# Reshaping a nanobody's grip on an iron-sulfur cluster biosynthesis protein

An isoleucine held in a loop between a glycine and a proline is the most distinctive feature of this site: a greasy side chain on a surface that also carries plenty of charge. It belongs to an iron-sulfur cluster biosynthesis family protein from Bacillaceae, and the binder is a nanobody. No bench experiment stands behind what follows; the structures and the verdicts on binding are all computed.

Target: MYIEWTERAAEKIANKVQGKEGYLQLKYDTDGCGCVVSGVTALWLVNEPEEGTEKAETNGIPLYVEKSKMIFLDEVMKIDFVPEVNSFQLKSPNQILNPRMSYFNKI

Starting nanobody: EVQLVESGGGLVQTGGSLRLSCTASGSISNFFQMGWYRQVPGTQYELVAGIWNNGNIRYEDSVKGRFTISRDNAKNTLYLQMNSLKPEDTGMYYCAGLPIGSIHLSWGQGTQVTVSS

Here is the predicted structure of the unmutated complex.
């Protein structure tokens, strides 16, 4: 699995994590309320990577991914930041996995 | 731990030029991104010019066409050529880089740039 940070996304995430210790995790959140909806990806800043995660290969910024959730993701993905909607975006050559991906501080 | 040391700041007249240098104690190829930041009064640091390890470059809008970022990997040095300087360019300029495998910037000590009218 390879995840590329764009320049805009890298700048934005570095600003959001400034002054905080921790790890970045690409969370596949399945807490969908009472529906059979597939999970929604988000960026989490955490004190420790959750059990069952592994470090994905990236172009520089480390990111942990849940091994059990990799089946819902693509082998090559890109994280961008879309200023017009003030949100991250997760995409691959095949699809847009999340057009408005949130960041959460879970420390 | 790679240390970053800035130089080249000073006092200059409006319309003048300065060249900032940032020398690393180790290889700058170990940075995903390096850049020049300035502190805006009452805010956090803003990226003035950045260069990524793939060679892509970005500038803040207010400096486009006036500032040029470059690097010399053999000398482990990052440069900022600042032309057509304005009083609003006055500030403390920092060299910083995001090491591959880190989420945190490594910072230099800063160099003062003062542009007189």
């Amino acid at each position: 699995m390879y995840i590329e940070w764009t320049e805009r996304a890298a700048e934005k995430i570095a600003n959001k994590v400034q002054g905080k210790e921790g790890y970045l995790q690409l969370k596949y959140d399945t807490d969908g309320c009472g529906c059979v909806v597939s999970g929604v990806t988000a960026l989490w800043l955490v004190n420790e990577p959750e059990e069952g995660t592994e470090k994905a290969e990236t172009n520089g910024i480390p990111l942990y991914v849940e091994k059990s959730k990799m089946i819902f993701l693509d082998e090559v993905m890109k994280i961008d930041f879309v200023p017009e909607v003030n949100s991250f975006q997760l995409k691959s050559p095949n699809q847009i996995l999340n057009p408005r991906m949130s960041y959460f501080n879970k420390i | 731990e790679v240390q970053l040391v800035e130089s080249g700041g000073g006092l200059v007249q409006t319309g003048g030029s300065l060249r900032l240098s940032c020398t690393a104690s180790g290889s700058i190829s170990n940075f995903f991104q390096m850049g020049w930041y300035r502190q805006v009064p009452g805010t956090q640091y803003e990226l003035v010019a950045g260069i990524w390890n793939n060679g892509n470059i970005r500038y803040e809008d207010s400096v486009k066409g006036r500032f040029t970022i470059s690097r010399d990997n053999a000398k482990n040095t990052l440069y900022l050529q600042m032309n057509s300087l304005k009083p609003e360019d006055t500030g403390m300029y920092y060299c910083a880089g995001l090491p591959i495998g880190s989420i945190h910037l490594s910072w230099g000590q800063g160099t003062q740039v003062t542009v007189s009218s």

Residues are numbered sequentially along each chain, not by an antibody scheme. The isoleucine is Ile61 of the target, between Gly60 and Pro62. Nearby, a target helix offers Glu7, Arg8, Ala10, Glu11 and Ala14, so acidic, basic and small greasy groups lie close together. Val17 and Leu24 add a second greasy patch.

In the starting model, the binder's Phe32 (CDR1) and Leu98 (CDR3) lie against Ile61. Ile103 (CDR3) fills the patch made by Val17, Leu24 and Pro62. In CDR2, Trp52, Asn54 and Asn56 all meet Glu7. The backbone of the binder's Gly101 hydrogen-bonds with that of Gly60, and the side chain of His104 hydrogen-bonds to the backbone of Lys20.

Each round tests one or two replacements on the working design, the best version so far. A replacement is carried forward only if the predicted binding improves.

## Round 1: leucine in place of Phe32, valine in place of Arg58

Together, leucine in place of Phe32 and valine in place of Arg58 are expected to hurt, so the working design stays as it is. Phe32, in CDR1, covers Ala10, Asn59, Gly60 and Ile61. Arg58, in CDR2, sits near the target's Arg8, where two positive charges should repel. Valine would remove that clash, yet the pair does worse. The model gives no dependable pose for the variant, so the contacts cannot say which replacement is at fault.

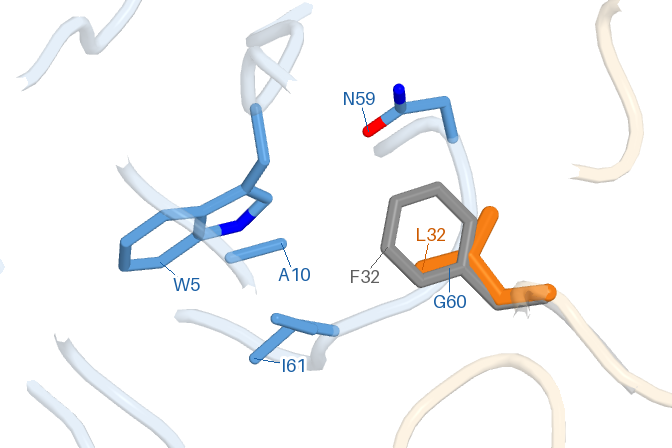
Leucine in place of Phe32, laid onto the earlier pose, with the old side chain in gray, the new one in orange and target residues Trp5, Ala10, Asn59, Gly60 and Ile61 in blue. In every panel, a dashed line is a polar contact in that particular model; the text goes by what most predictions agree on, which may be fewer bonds.

## Round 2: leucine in place of Asn53

Leucine in place of Asn53 is expected to hurt, and it is not kept. Asn53 is a CDR2 residue with only a slight contact to the target's Asn59. Leucine brings more greasy surface but no polar group to offer Asn59, which may be why it suits this spot poorly. No reliable pose emerges, so that remains an inference.

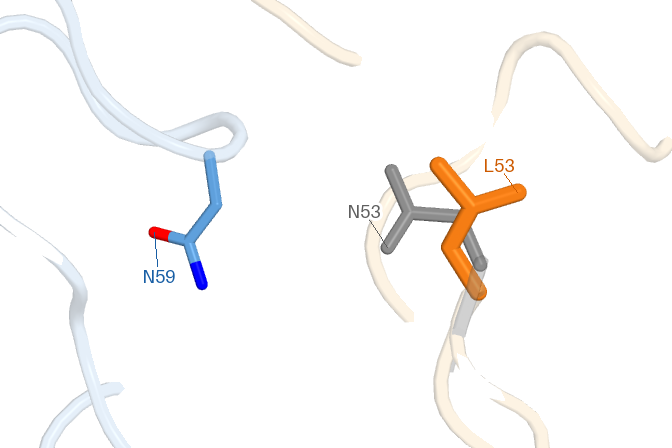
Leucine in place of Asn53, near the target's Asn59.

## Round 3: leucine in place of Phe32

On its own, leucine in place of Phe32 is expected to help, and it joins the working design. The new side chain touches less of the target: Phe32 reaches Ala10, Asn59, Gly60 and Ile61, while Leu32 keeps only Ile61. In exchange, the binder's Trp52 now also meets Ala10. A smaller side chain at 32 may leave room for that shift. The result also casts suspicion on valine at 58 as the weak half of round 1.

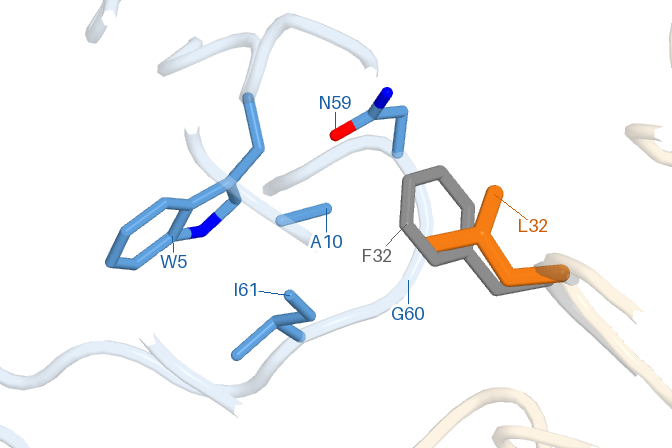
Leucine in place of Phe32, with target residues Trp5, Ala10, Asn59, Gly60 and Ile61.

## Round 4: glycine in place of Asn54, alanine in place of Ser102

Glycine in place of Asn54 and alanine in place of Ser102 are together expected to hurt badly, and neither is kept. In the working design Asn54 (CDR2) only brushes Glu7, and Ser102 (CDR3) lies lightly against Gly60, Ile61 and Pro62. Losing such slight contacts does not obviously account for so large a drop. Glycine also makes a loop more flexible, which may contribute, but the pair cannot be separated and the variant has no trustworthy pose.

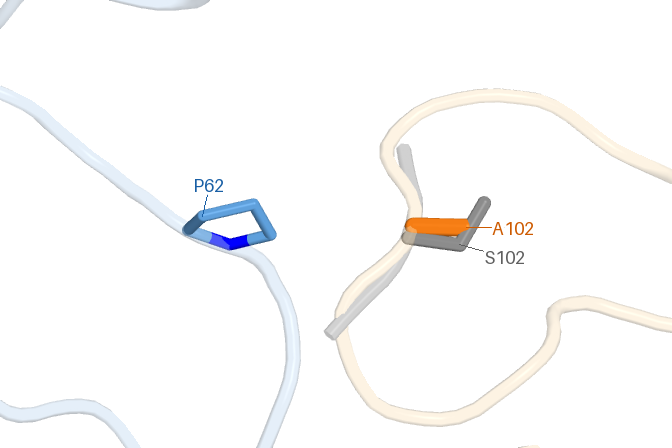
Alanine in place of Ser102, near the target's Pro62.

## Round 5: threonine in place of Asn54

Threonine in place of Asn54 is expected to make almost no difference, so the working design keeps asparagine. Both side chains are small and polar, and both make the same slight contact with Glu7. That likeness probably explains the flat result. It shows that asparagine is not strictly required here, though it does not settle whether glycine or Ala102 did the damage in round 4.

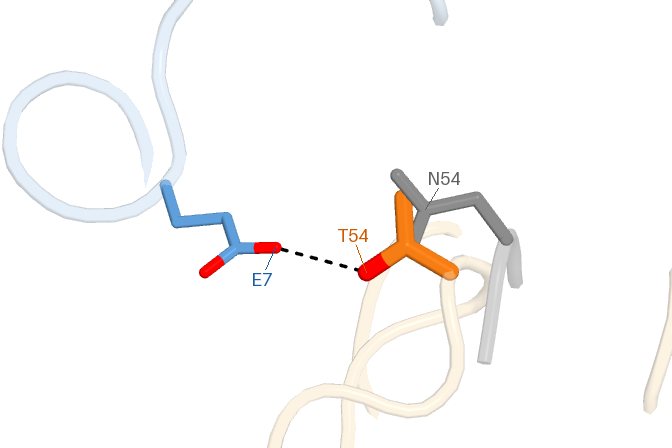
Threonine in place of Asn54, near the target's Glu7.

## Round 6: glutamine in place of Ile103

Glutamine in place of Ile103 is expected to hurt severely, and isoleucine stays. Ile103, in CDR3, packs against Val17, Leu24 and Pro62, an almost wholly greasy setting. Glutamine is of broadly similar size but ends in a polar amide, which would have to give up water to sit there. That cost is the likely reason, although the model offers no confident placement for the variant.

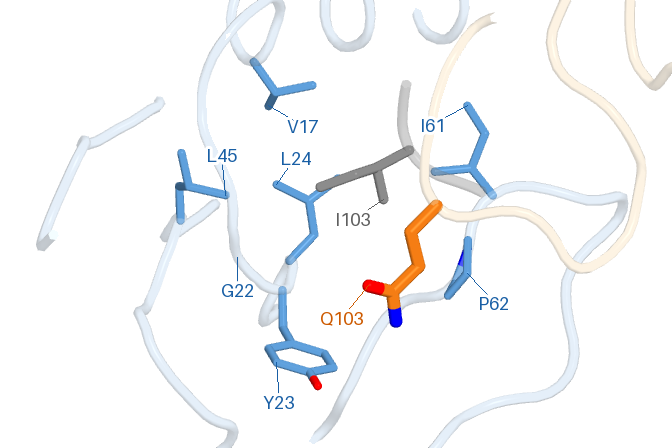
Glutamine in place of Ile103, laid onto the earlier pose, with target residues Val17, Gly22, Tyr23, Leu24, Leu45, Ile61 and Pro62.

## Round 7: serine in place of Leu32

Serine in place of Leu32 is expected to be strongly harmful, and the working design is unchanged. Leu32 rests on Ile61. Serine is both smaller and polar, so it can cover little of that greasy surface. The variant's pose is uncertain, but the size of the loss suggests that the contact with Ile61 matters.

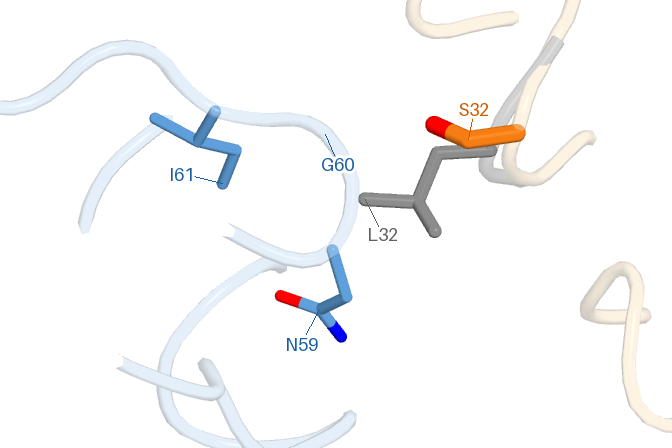
Serine in place of Leu32, laid onto the earlier pose, with target residues Asn59, Gly60 and Ile61.

## Round 8: asparagine in place of Ile103

Asparagine in place of Ile103 is expected to hurt a great deal, and it is dropped. The surroundings are those of round 6: Val17, Leu24 and Pro62. Asparagine carries the same amide as glutamine on a shorter side chain, so it probably brings the same polar mismatch while filling less space. Again, the pose is not reliable enough to compare contacts.

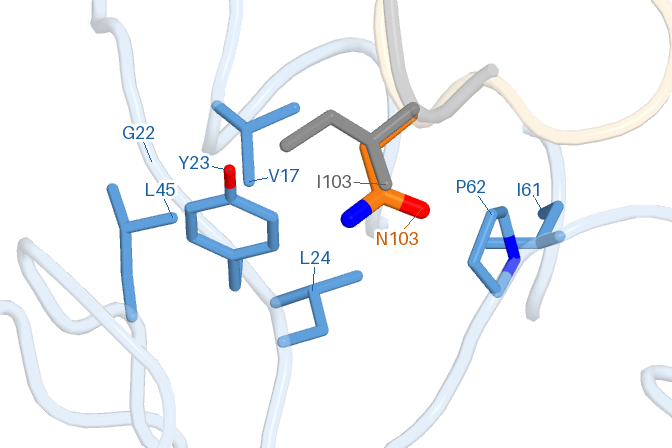
Asparagine in place of Ile103, laid onto the earlier pose, with target residues Val17, Gly22, Tyr23, Leu24, Leu45, Ile61 and Pro62.

## Round 9: phenylalanine in place of Trp52

Phenylalanine in place of Trp52 is expected to help, and it enters the working design. Trp52, in CDR2, lies against Glu7, Ala10 and Glu11. Phe52 keeps Glu7 and Ala10, gives up Glu11 and picks up Thr6. The neighboring Asn56 loses its hydrogen bond and its packing against Glu7, so the contact list alone does not explain the gain. A smaller aromatic ring may simply fit better here.

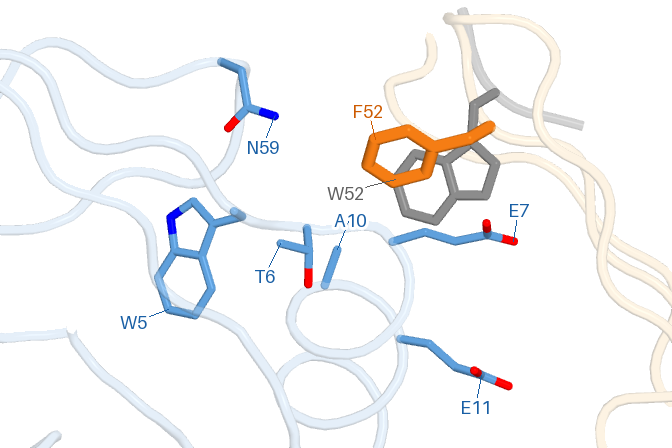
Phenylalanine in place of Trp52, with target residues Trp5, Thr6, Glu7, Ala10, Glu11 and Asn59.

## Round 10: lysine in place of Leu32

Lysine in place of Leu32 is expected to hurt heavily, so leucine remains. In the current model Leu32 packs on Asn59 and Ile61. Lysine is long enough to reach, but it would bring a positive charge up to greasy Ile61, a plausible source of the loss. No confident pose is available to check this.

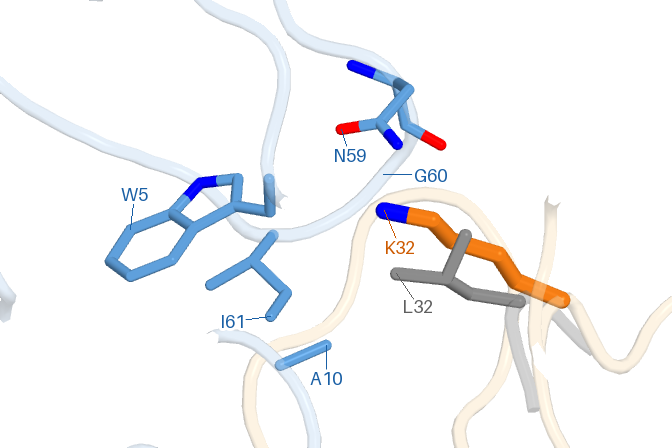
Lysine in place of Leu32, laid onto the earlier pose, with target residues Trp5, Ala10, Asn59, Gly60 and Ile61.

## Round 11: arginine in place of Leu105

Arginine in place of Leu105 is expected to help greatly, and it is carried forward. Leu105, in CDR3, packs only on Ala14. Arg105 keeps that contact and adds a salt bridge with Glu11, a hydrogen bond to Glu11's backbone and another to Asn15. The binder's Tyr37, a framework residue, also gains packing and a hydrogen bond with Glu11, while Arg58 loses its own salt bridge there. Opposite charges meeting at Glu11 are the likely heart of the gain.

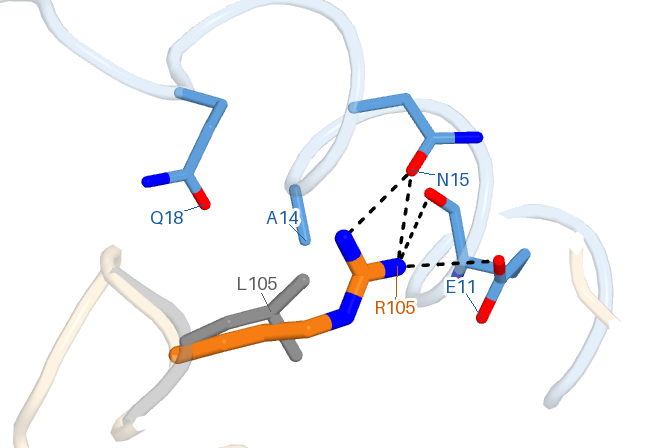
Arginine in place of Leu105, with target residues Glu11, Ala14, Asn15 and Gln18.

## Round 12: tryptophan in place of Phe52, phenylalanine in place of Ile100

Tryptophan in place of Phe52 and phenylalanine in place of Ile100 are expected to hurt as a pair, and both are rejected. Trp52 keeps Glu7 and Ala10 but loses Thr6. Phe100, in CDR3, adds Asn59 to the contact with Gly60 that Ile100 already makes. Elsewhere, Leu32 loses Asn59 and Ile61, and Arg105 loses its packing on Ala14. The added bulk may push these neighbors aside. Round 9 also disfavors tryptophan at 52, but the share due to Phe100 is unknown.

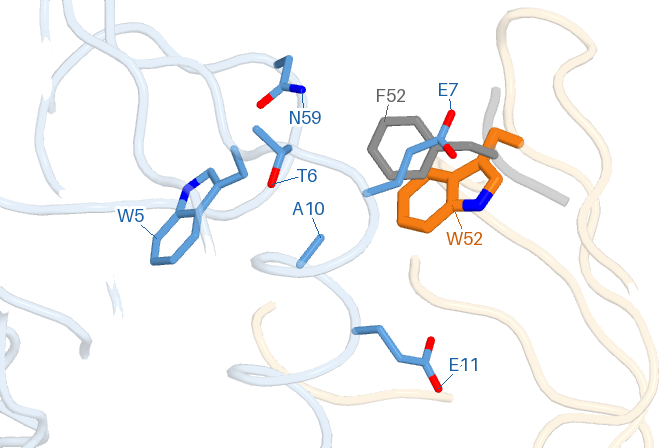
Tryptophan in place of Phe52, with target residues Trp5, Thr6, Glu7, Ala10, Glu11 and Asn59.

## Round 13: phenylalanine in place of Leu32, serine in place of Asn56

Phenylalanine in place of Leu32 and serine in place of Asn56 are, in combination, expected to hurt, and the working design holds. Taken locally, both look attractive: Phe32 covers Ala10, Asn59, Gly60 and Ile61, and Ser56 hydrogen-bonds to Glu7, which Asn56 only grazes. But Phe52 loses Thr6 and Ala10, perhaps because the larger ring at 32 crowds it. The pairing leaves serine's own effect open.

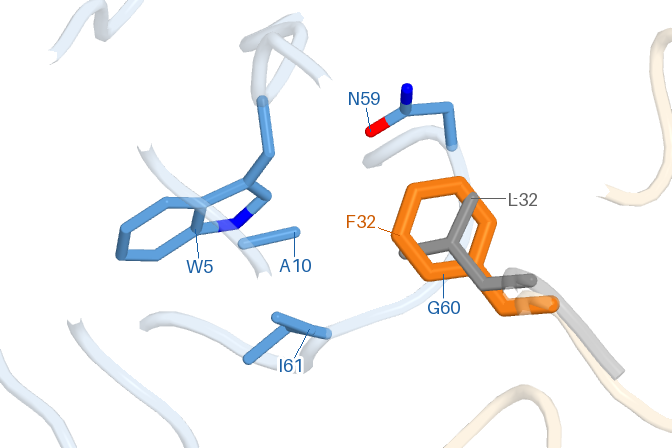
Phenylalanine in place of Leu32, with target residues Trp5, Ala10, Asn59, Gly60 and Ile61.

## Round 14: phenylalanine in place of Leu98

Phenylalanine in place of Leu98 is expected to do serious harm, and leucine stays. Leu98, in CDR3, packs on Ile61; Phe98 turns instead to Ala10, Glu11 and Ala14. Arg58 gains a salt bridge with Glu7, but Phe52 loses Thr6 and Ala10, and Trp107 loses its hydrogen bond to Gln18. The bulkier ring probably disturbs a well-packed region, costing more than its new contacts return.

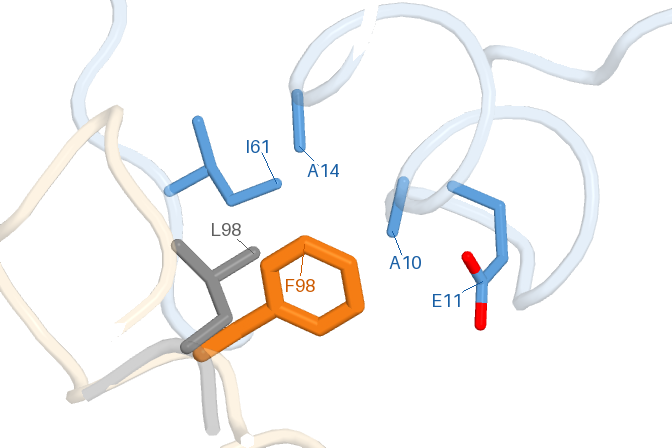
Phenylalanine in place of Leu98, with target residues Ala10, Glu11, Ala14 and Ile61.

## Round 15: glutamine in place of Asn56, asparagine in place of Arg105

Glutamine in place of Asn56 and asparagine in place of Arg105 are together expected to leave binding about where it was, so neither is adopted. Gln56 grazes Glu7 just as Asn56 does. Asn105 gives up the salt bridge and hydrogen bonds of Arg105, keeping only light touches on Ala14 and Gln18, and Tyr37 no longer packs on Glu11. Meanwhile Gln33 packs on Ala10 and Glu11, and Arg58 on Glu7, which may offset the loss. The result is a caution against treating Arg105's salt bridge as indispensable.

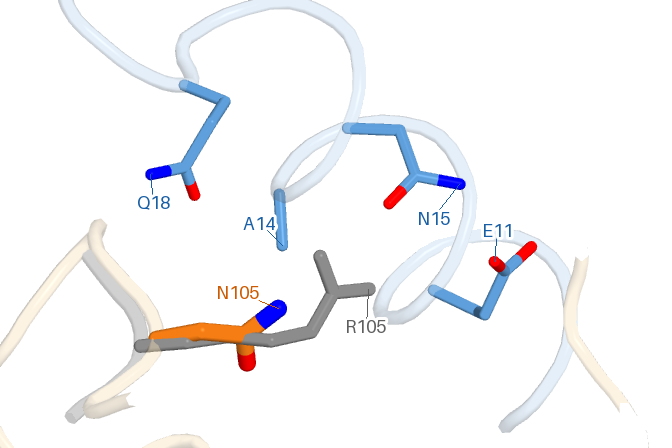
Asparagine in place of Arg105, with target residues Glu11, Ala14, Asn15 and Gln18.

## Round 16: leucine in place of Gln33, tyrosine in place of Asn56

Leucine in place of Gln33 and tyrosine in place of Asn56 are expected to help as a pair, and both are kept. Gln33, in CDR1, scarcely meets Glu11, whereas Leu33 packs on Ala10 and Glu11. Tyr56 packs on Glu7, where Asn56 makes only light contact. Arg58 also gains packing and a salt bridge with Glu7. Larger side chains covering more of the helix probably account for the gain, but its division between the two is unresolved.

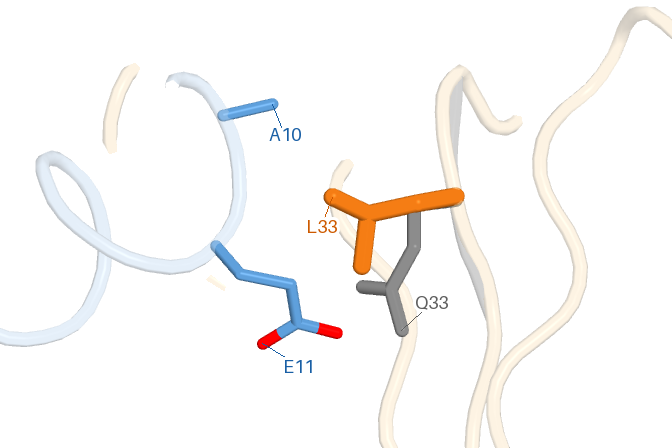
Leucine in place of Gln33, with target residues Ala10 and Glu11.

## The final design

The last working design is the overall best, and its binding is predicted to be far better than the start's. It carries Leu32, Leu33, Phe52, Tyr56 and Arg105.

Final nanobody: EVQLVESGGGLVQTGGSLRLSCTASGSISNFLLMGWYRQVPGTQYELVAGIFNNGYIRYEDSVKGRFTISRDNAKNTLYLQMNSLKPEDTGMYYCAGLPIGSIHRSWGQGTQVTVSS

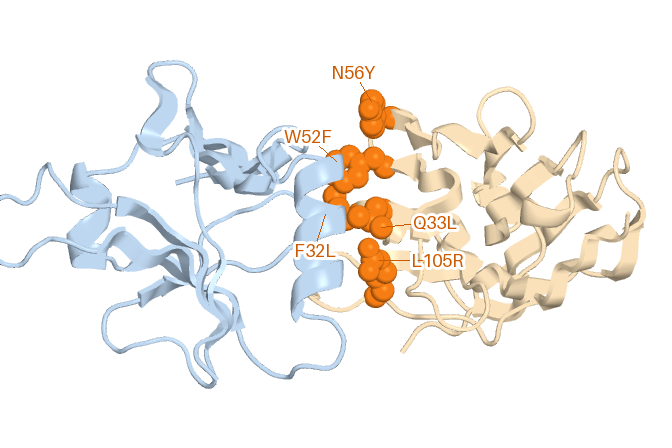
The whole final complex, with the target in pale blue, the binder in pale orange and the side chains that differ from the start as orange spheres.

## What this target wants from a binder

The predictions favor greasy side chains of the right size around Ile61 and the Val17 and Leu24 patch. Position 103 calls for isoleucine or something similarly greasy; both amides tried there are heavily penalized. Position 32 favors leucine: serine and lysine fare very badly, and phenylalanine is weaker despite touching more. Leucine also suits 98, where phenylalanine is costly. More contact is not automatically better.

Along the helix, position 52 favors phenylalanine over tryptophan. Leu33 and Tyr56 look useful together, with their separate merits unknown. Near Glu11, arginine at 105 is strongly preferred to leucine, though asparagine there, paired with Gln56, is predicted to do about as well. Arg58 seems worth keeping: it can pair with Glu7 or Glu11, and valine there is suspect.

At the edges, leucine at 53 is best avoided, and 54 accepts asparagine or threonine. Glycine at 54 with alanine at 102 is a poor combination, for reasons still unclear. Gly101's backbone bond to Gly60 and His104's bonds to the backbone of Val17 and Lys20 persist in the final model, but no round varies those positions, so their importance remains untested even by computation.